Substitutions in a minibinder directed at a nuclear transport factor 2 family protein

The target was a nuclear transport factor 2 family protein from a Gemmatimonadota bacterium. Its site consisted mainly of loops, together with short stretches of helix and strand, and the binder was a helical protein of 64 residues. All structures and binding effects described here were computational predictions, not measurements.

Target sequence: MSGPLSKGQVMPNITVKPDCKNAPKKALLRDFISAFTHADIEGVLSPMSDDIVWNLVGDSVIEGKDNVRALLEAMKGAGTSDLVIESIITHGREASVNGVIRSNSGQAHAFCDVVQFTSAASMKIKTMTSYSIALDDE

Starting binder sequence: GVTFEQAAKIIKFIGADEGREFTEAEMRLLYEYFDARDDVNKKDADAVGDAIHEEIMAYMASQQ

In silico complex, binder last:
């Protein structure tokens, strides 16, 4: 009994502005970003290739699924109150998602994730480049 | 090799992402262009996907 009972039942408010229609890569990216805000480590890892490279711009470069898992485990306990996904753009093997995440403390960050899949016909993420900018509440 | 049925699934997948629906005639033409290539490792799914995407982009450019 380790699944949903291993974490709190409070979910963030999630607003997805773009219409994903029947675009499978856009739907995958919507769910992928949402998984970060749910502390759903397997939901974050499942679309990643084993040799993923995640560049947290201005911070660090994380290589490989095992290292991503370690980071996500260390980030457990950070809580998200709100997620707004503003835009999802896909073309060929390239994509971007941007929006705003607000923590339970009230601090908001604008984010943009630039994603490269392993091919134009694949939903496996090979690279991700993440920009995050702290926002002032004005 | 890659069959028309396998290629058609890939063409539909890429098309959905590009906001484009291809007719069966278009998919058979795209398959013919792809299948005629000898520069693609057709046992590598990623290489196949990228080659089909290249054929789709070239085809769409020719429709201008």

In the starting model, the binder's first helix laid Phe13 against target Pro24, Lys25, Ala121 and Met123, and Ile14 against Ala121. Binder Asp17 reached target Lys25 and Thr90, and binder Glu18 reached target His91. From the third helix, Asp46, Asp50 and His53 met the target loop at Thr118 to Ala120, with His53 also touching target Gly92. Each round made one substitution in the best design so far, called the parent.

1. Asparagine in place of Asp17, in the binder's first helix, was predicted to leave affinity about the same, and the parent was kept. The aspartate had formed a salt bridge with target Lys25 and a hydrogen bond to Thr90. Asparagine lost both, but lay against target Pro24 and Lys25 and bonded to the Lys25 backbone, while binder Ala16 reached Pro24. These gains may have offset the missing charge.

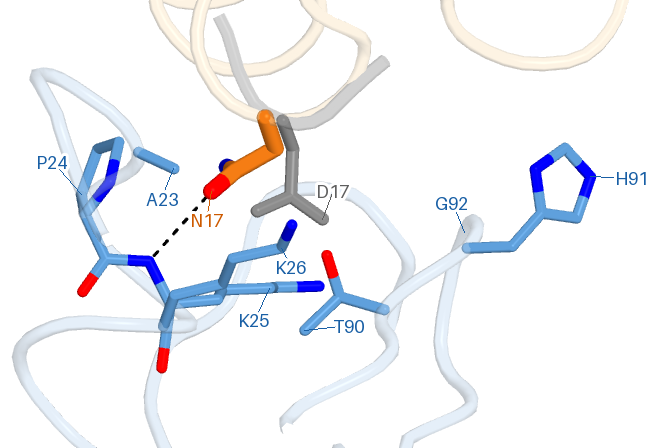
Asparagine (orange) in place of binder Asp17 (gray), with target residues in blue, including Pro24, Lys25 and Thr90. Dashes in these pictures mark polar contacts in a single prediction; the text counts only contacts that most of the models share.

2. Tyrosine in place of His53, in the third helix, had no clear effect on computed binding and was not adopted. Both rings rested on target Gly92 and Ala120, and tyrosine added a hydrogen bond to target His91. The site appeared to accept a larger aromatic ring, although the extra bond brought no net benefit.

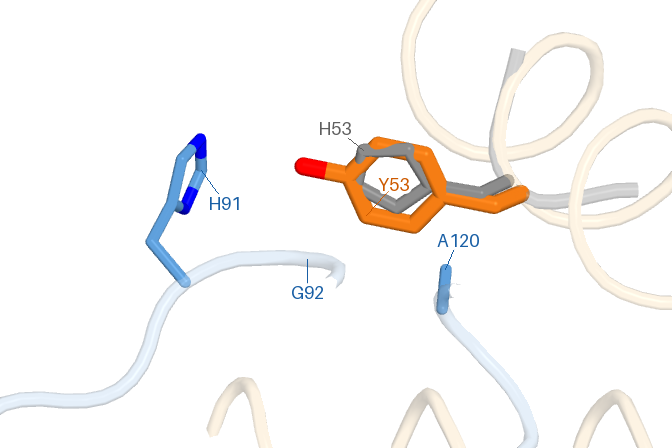
Tyrosine in place of binder His53, with target His91, Gly92 and Ala120.

3. The variant with phenylalanine in place of Asp46, in the third helix, was predicted to lose much of its affinity and was discarded. The aspartate had lain against target Thr118 and Ser119 and hydrogen-bonded to both. The variant could not be placed reliably on the target. A bulky ring unable to make those bonds was probably a poor match for two small polar residues.

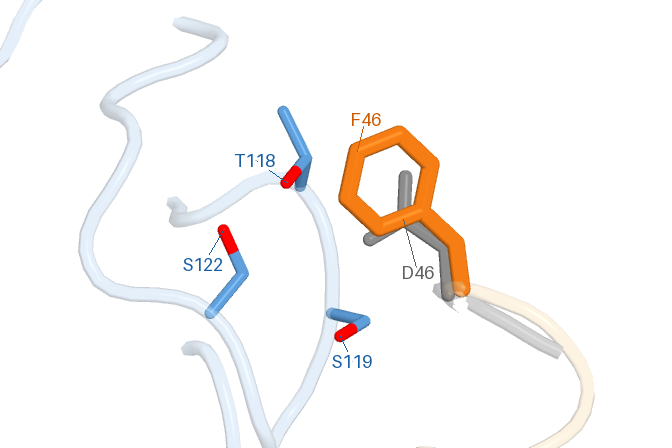
Phenylalanine in place of binder Asp46, with target Thr118, Ser119 and Ser122.

4. Within the first helix, isoleucine in place of Phe13 decreased predicted affinity, so the parent stood. The ring had spanned target Pro24, Lys25, Ala121 and Met123, whereas isoleucine only grazed Pro24 and Ala121. Binder Ile10, Ala16 and Asp17 gained contacts nearby, but hydrogen bonds to target Thr90, His91 and Ser119 disappeared. The shorter, branched side chain apparently could not cover this largely nonpolar patch.

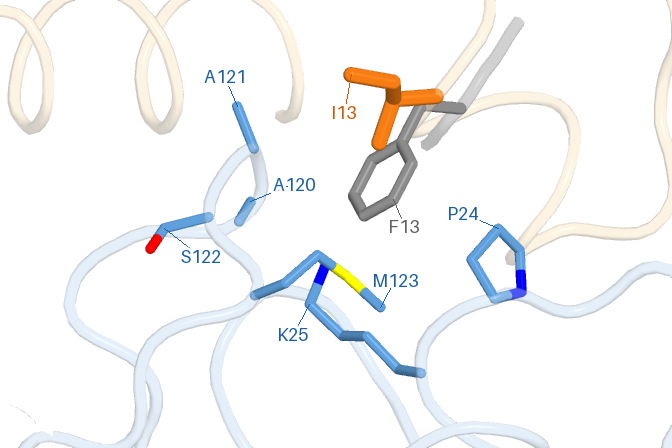
Isoleucine in place of binder Phe13, with target Pro24, Lys25, Ala121 and Met123.

5. Threonine in place of Asp46 was computed to be strongly unfavorable for binding and was dropped. No dependable arrangement of the complex emerged to compare with the aspartate's bonds to target Thr118 and Ser119. Threonine can form hydrogen bonds but is uncharged and has less reach, which suggested that polarity alone was insufficient here.

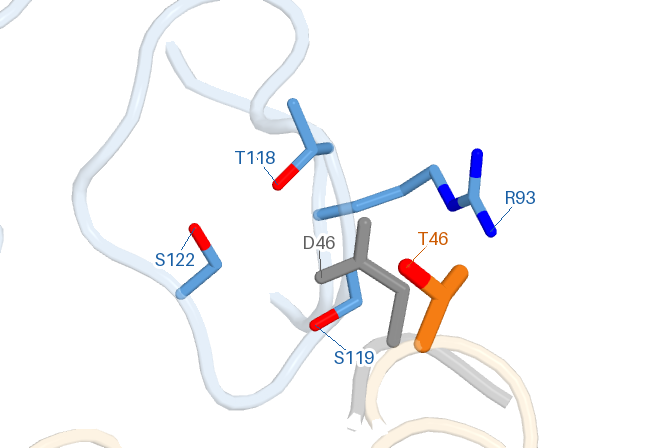
Threonine in place of binder Asp46, with target Arg93, Thr118, Ser119 and Ser122.

6. The variant with tyrosine in place of Phe13 was expected to lose affinity and was not retained. Tyrosine preserved the ring's packing partners and added hydrogen bonds to target Lys25 and the Ser122 backbone. Binder Asp17 exchanged its bond to target Thr90 for one to the Lys25 backbone. The contacts did not clearly explain the loss, although the cost of stripping water from a hydroxyl may have outweighed its new bonds.

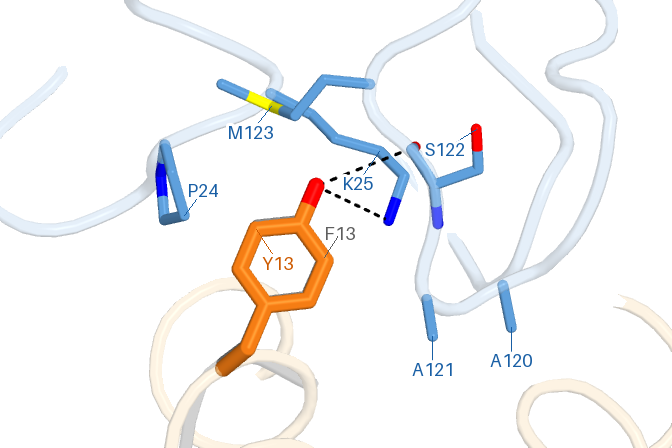
Tyrosine in place of binder Phe13, with target Pro24, Lys25, Ala121, Ser122 and Met123.

7. Within the third helix, leucine in place of Asp50 greatly decreased predicted affinity and was rejected. The aspartate had touched target Ser119 and hydrogen-bonded to the backbone of Ala120. With leucine, the binder's position on the target was uncertain. Leucine is roughly similar in shape but cannot accept a hydrogen bond, so the missing link to the backbone was a likely cause.

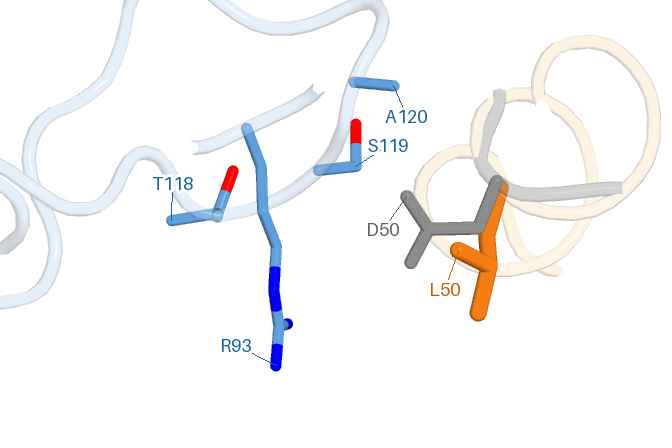
Leucine in place of binder Asp50, overlaid on the parent's pose, with target Arg93, Ser119 and Ala120.

8. Glutamate in place of Asp50 was essentially neutral for modelled binding, and the aspartate stayed. Glutamate preserved the contact with target Ser119 and the bond to the Ala120 backbone, and also reached target Arg93. Taken with round 7, this suggested that the carboxylate mattered more than the exact length of the side chain.

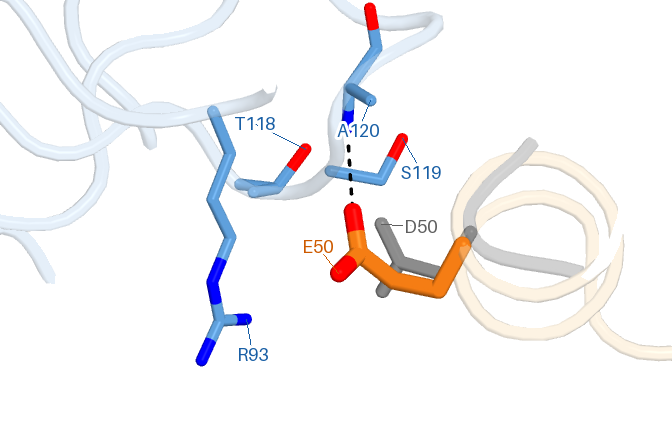
Glutamate in place of binder Asp50, with target Arg93, Ser119 and Ala120.

9. The variant with isoleucine in place of Asp46 was predicted to bind far more weakly and was set aside. It yielded no trustworthy model from which to read new contacts. Like phenylalanine, isoleucine had no side-chain hydrogen bonds to offer target Thr118 and Ser119, and a smaller nonpolar group seemed no remedy.

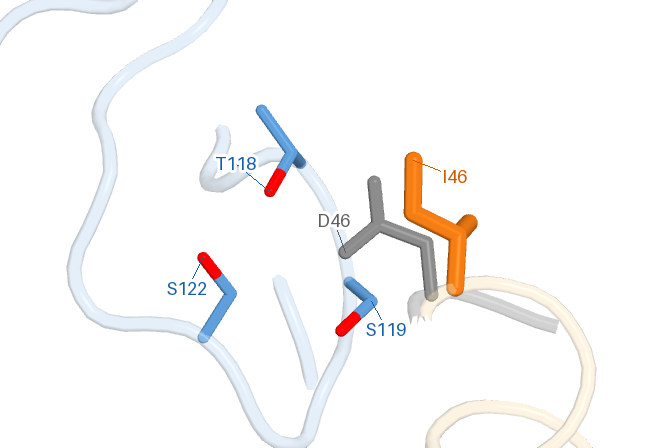
Isoleucine in place of binder Asp46, with target Thr118, Ser119 and Ser122.

10. Within the third helix, alanine in place of Gly49 lowered computed affinity, and the parent was unchanged. Glycine had only brushed target Ala120 and Ala121. The added methyl group pressed on Ala121 and binder His53 gained contact with target His91, but binder Asp46 lost its bonds to Thr118 and Ser119, as did Glu18 to His91. Even this small side chain may have hindered the close approach those bonds required.

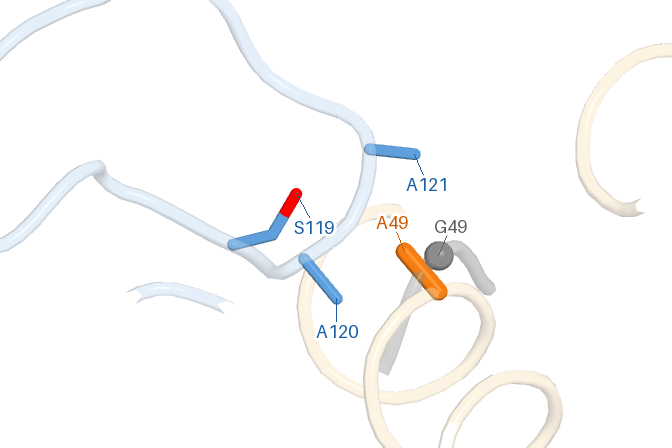
Alanine in place of binder Gly49, with target Ser119, Ala120 and Ala121.

11. Glutamate in place of Gly49 was highly unfavorable for predicted binding and was not kept. Where glycine had made little contact, glutamate lay against target Ser119 and Ala121 and bonded to Ser119. Binder Asp17 and His53 also gained contacts, but Asp46 parted from target Thr118 and Glu18 lost its bond to target His91. As with alanine, filling this space seemed to disturb more valuable interactions.

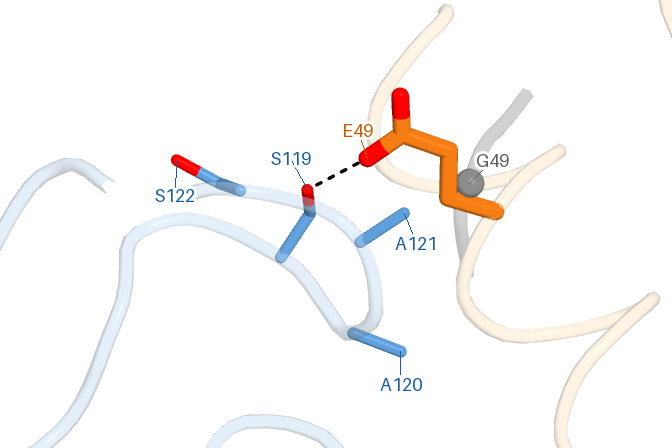
Glutamate in place of binder Gly49, with target Ser119 to Ser122.

12. The variant with proline in place of Tyr33, in the second helix, was predicted to gain affinity and became the parent. Neither residue made lasting contact with the target. Elsewhere, binder Asp17 settled against target Ala23 and Pro24 and bonded to the Lys25 backbone, while its salt bridge and the bond from Glu18 to target His91 were lost. Proline restricts the backbone and may have shifted how the helices sat, but the contacts alone did not explain the gain.

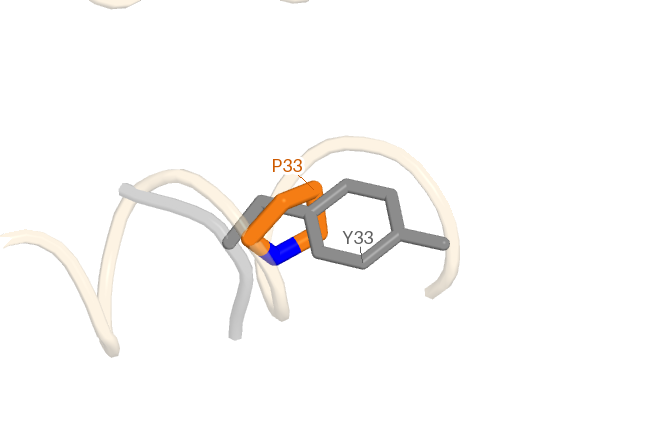
Proline in place of binder Tyr33, with no target residue near enough to be drawn.

13. Within the third helix, glutamate in place of His53 sharply decreased predicted affinity and was discarded. In the Pro33 parent, histidine had rested on target His91, Gly92 and Ala120. Glutamate retained only Ala120, and binder Glu18 also lost its packing against His91. A flexible, charged side chain was apparently a poor substitute for a flat ring bridging these two target segments.

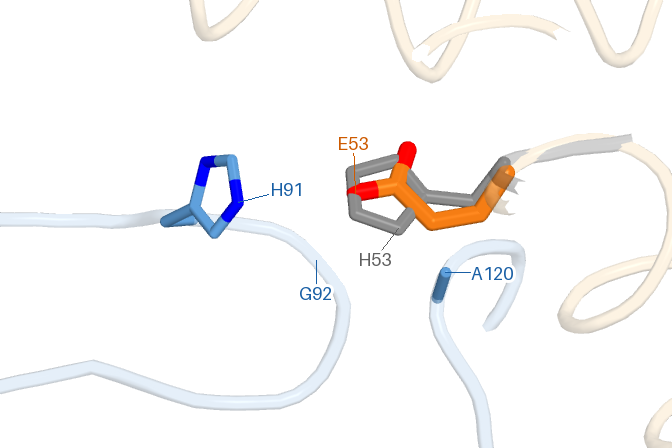
Glutamate in place of binder His53, with target His91, Gly92 and Ala120.

14. Valine in place of Gly49 was computed to be very unfavorable for binding, and glycine was retained. Glycine had sat lightly beside target Ala120 and Ala121, whereas the valine variant had no well-defined placement. The result agreed with rounds 10 and 11 in suggesting that there was little room between this helix and the target loop.

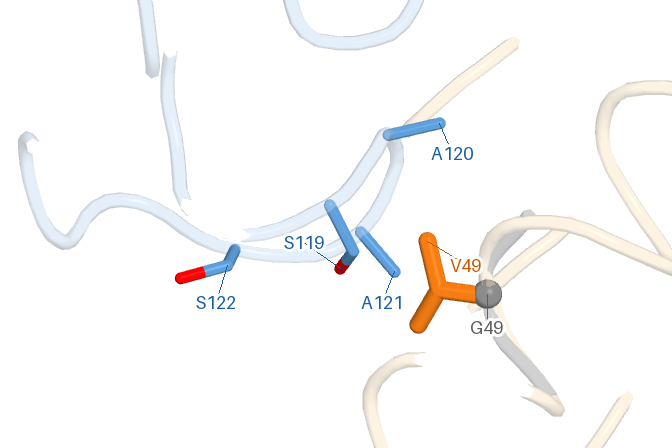
Valine in place of binder Gly49, overlaid on the parent's pose, with target Ser119 to Ser122.

15. The variant with phenylalanine in place of His53 was expected to gain affinity and became the parent, with Pro33 carried along. Phenylalanine covered target His91, Gly92 and Ala120, as histidine had. In addition, binder Glu18 regained its hydrogen bond to His91, and binder Met57 came to rest against the same residue. A nonpolar ring may have seated better here. Tyrosine's lack of benefit in round 2 could have reflected either its hydroxyl or the different parent.

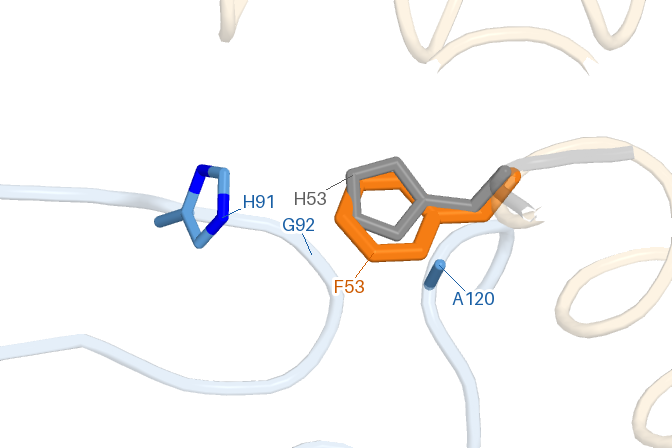
Phenylalanine in place of binder His53, with target His91, Gly92 and Ala120.

16. Within the second helix, lysine in place of Glu32 did not appreciably alter predicted affinity and was not carried forward. Neither side chain engaged the target consistently, which probably explained why reversing the charge mattered so little, even next to Pro33.

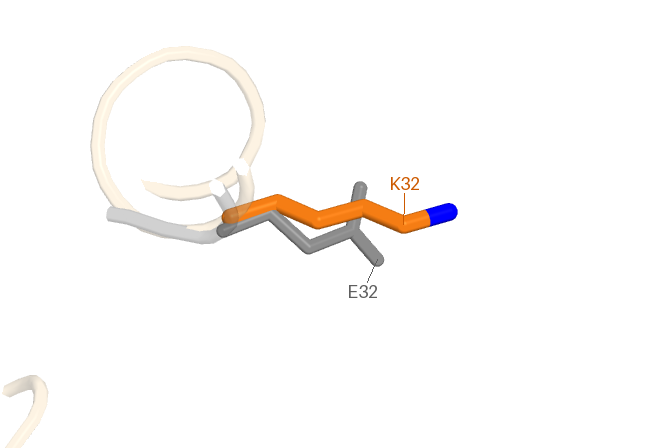
Lysine in place of binder Glu32, with no target residue close enough to be shown.

17. Lysine in place of Asp38, in a binder loop, had no evident effect on computed binding, and the parent was kept. The position lacked persistent contact with the target both before and after the substitution, so its charge appeared to contribute little to the interface.

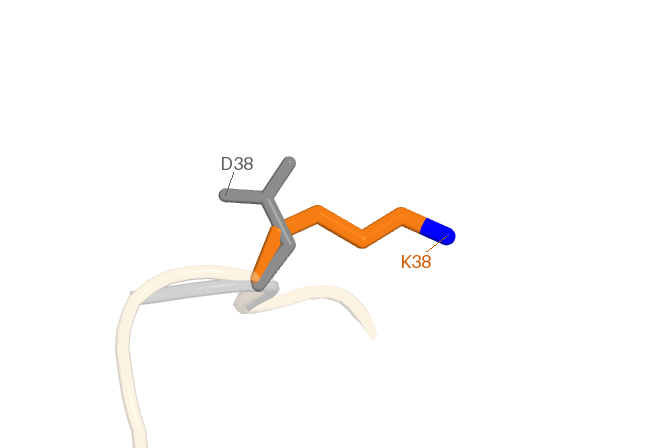
Lysine in place of binder Asp38, with no target residue near enough to appear.

18. The variant with methionine in place of Asp46 was predicted to lose a great deal of affinity and was rejected. Methionine still touched target Thr118 and Ser119, and both its own backbone and binder Asp50 bonded to Ser119. The aspartate's side-chain hydrogen bonds were gone, however, and these replacements apparently did not compensate.

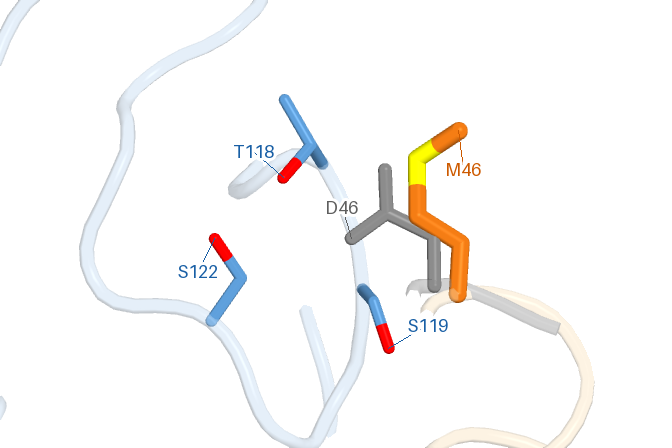
Methionine in place of binder Asp46, with target Thr118, Ser119 and Ser122.

19. Within the third helix, glutamine in place of Asp46 greatly reduced modelled affinity and was not adopted. Glutamine lay against target Thr118 and Ser119 but, despite its polar amide, reproduced neither of the aspartate's hydrogen bonds. Together with the other substitutions here, this pointed to a need for a short, precisely placed carboxylate, although charge and length were not tested separately.

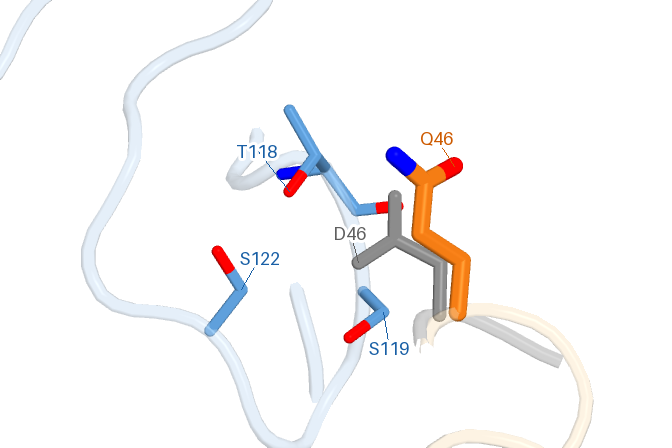
Glutamine in place of binder Asp46, with target Thr118, Ser119 and Ser122.

The best design was that of round 15, with proline in place of Tyr33 and phenylalanine in place of His53. It was predicted to bind far better than the starting design, and its interface was modelled with confidence.

Final binder sequence: GVTFEQAAKIIKFIGADEGREFTEAEMRLLYEPFDARDDVNKKDADAVGDAIFEEIMAYMASQQ

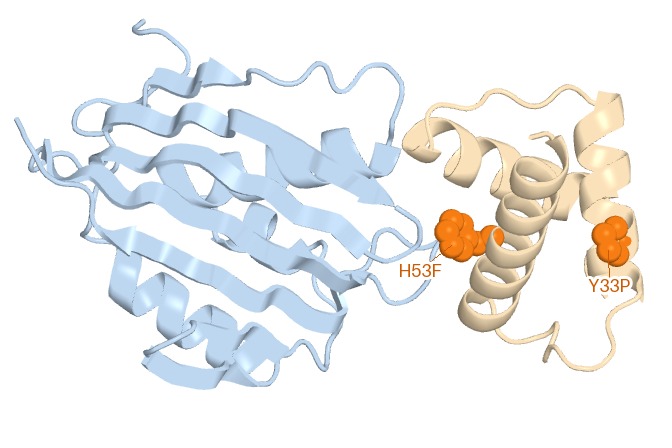
The whole final complex, with the target in pale blue, the binder in pale orange and the side chains that differ from the start as orange spheres.

Overall, the predictions favored a third helix held close to the target loop by hydrogen bonds. Binder Asp46 bonded to target Thr118 and Ser119, and every replacement tried, polar or nonpolar, was very costly. Position 50 accepted either acidic residue, but not leucine, opposite the target Ala120 backbone, and in the final model Asp50 also formed a salt bridge with target Arg93. Between them, position 49 was best left as glycine. Position 53 called for an aromatic ring, preferably phenylalanine, over target His91, Gly92 and Ala120, and did poorly with glutamate.

In the first helix, the predictions favored Phe13 over both isoleucine and tyrosine on the patch formed by target Pro24, Lys25, Ala121 and Met123. Binder Asp17 bonded to target Thr90 and the backbone of Lys25 and Lys26, although its charge had seemed dispensable in the starting design. Binder Ile14, Ala16 and Glu18, with Met57 from the third helix, completed the interface but were not varied. Away from the site, Pro33 improved predicted binding, whereas charge reversals at positions 32 and 38 made little difference. The substitutions to avoid were chiefly those that removed the carboxylates facing the target loop, crowded position 49 or gave up either aromatic ring, even when they added contacts elsewhere.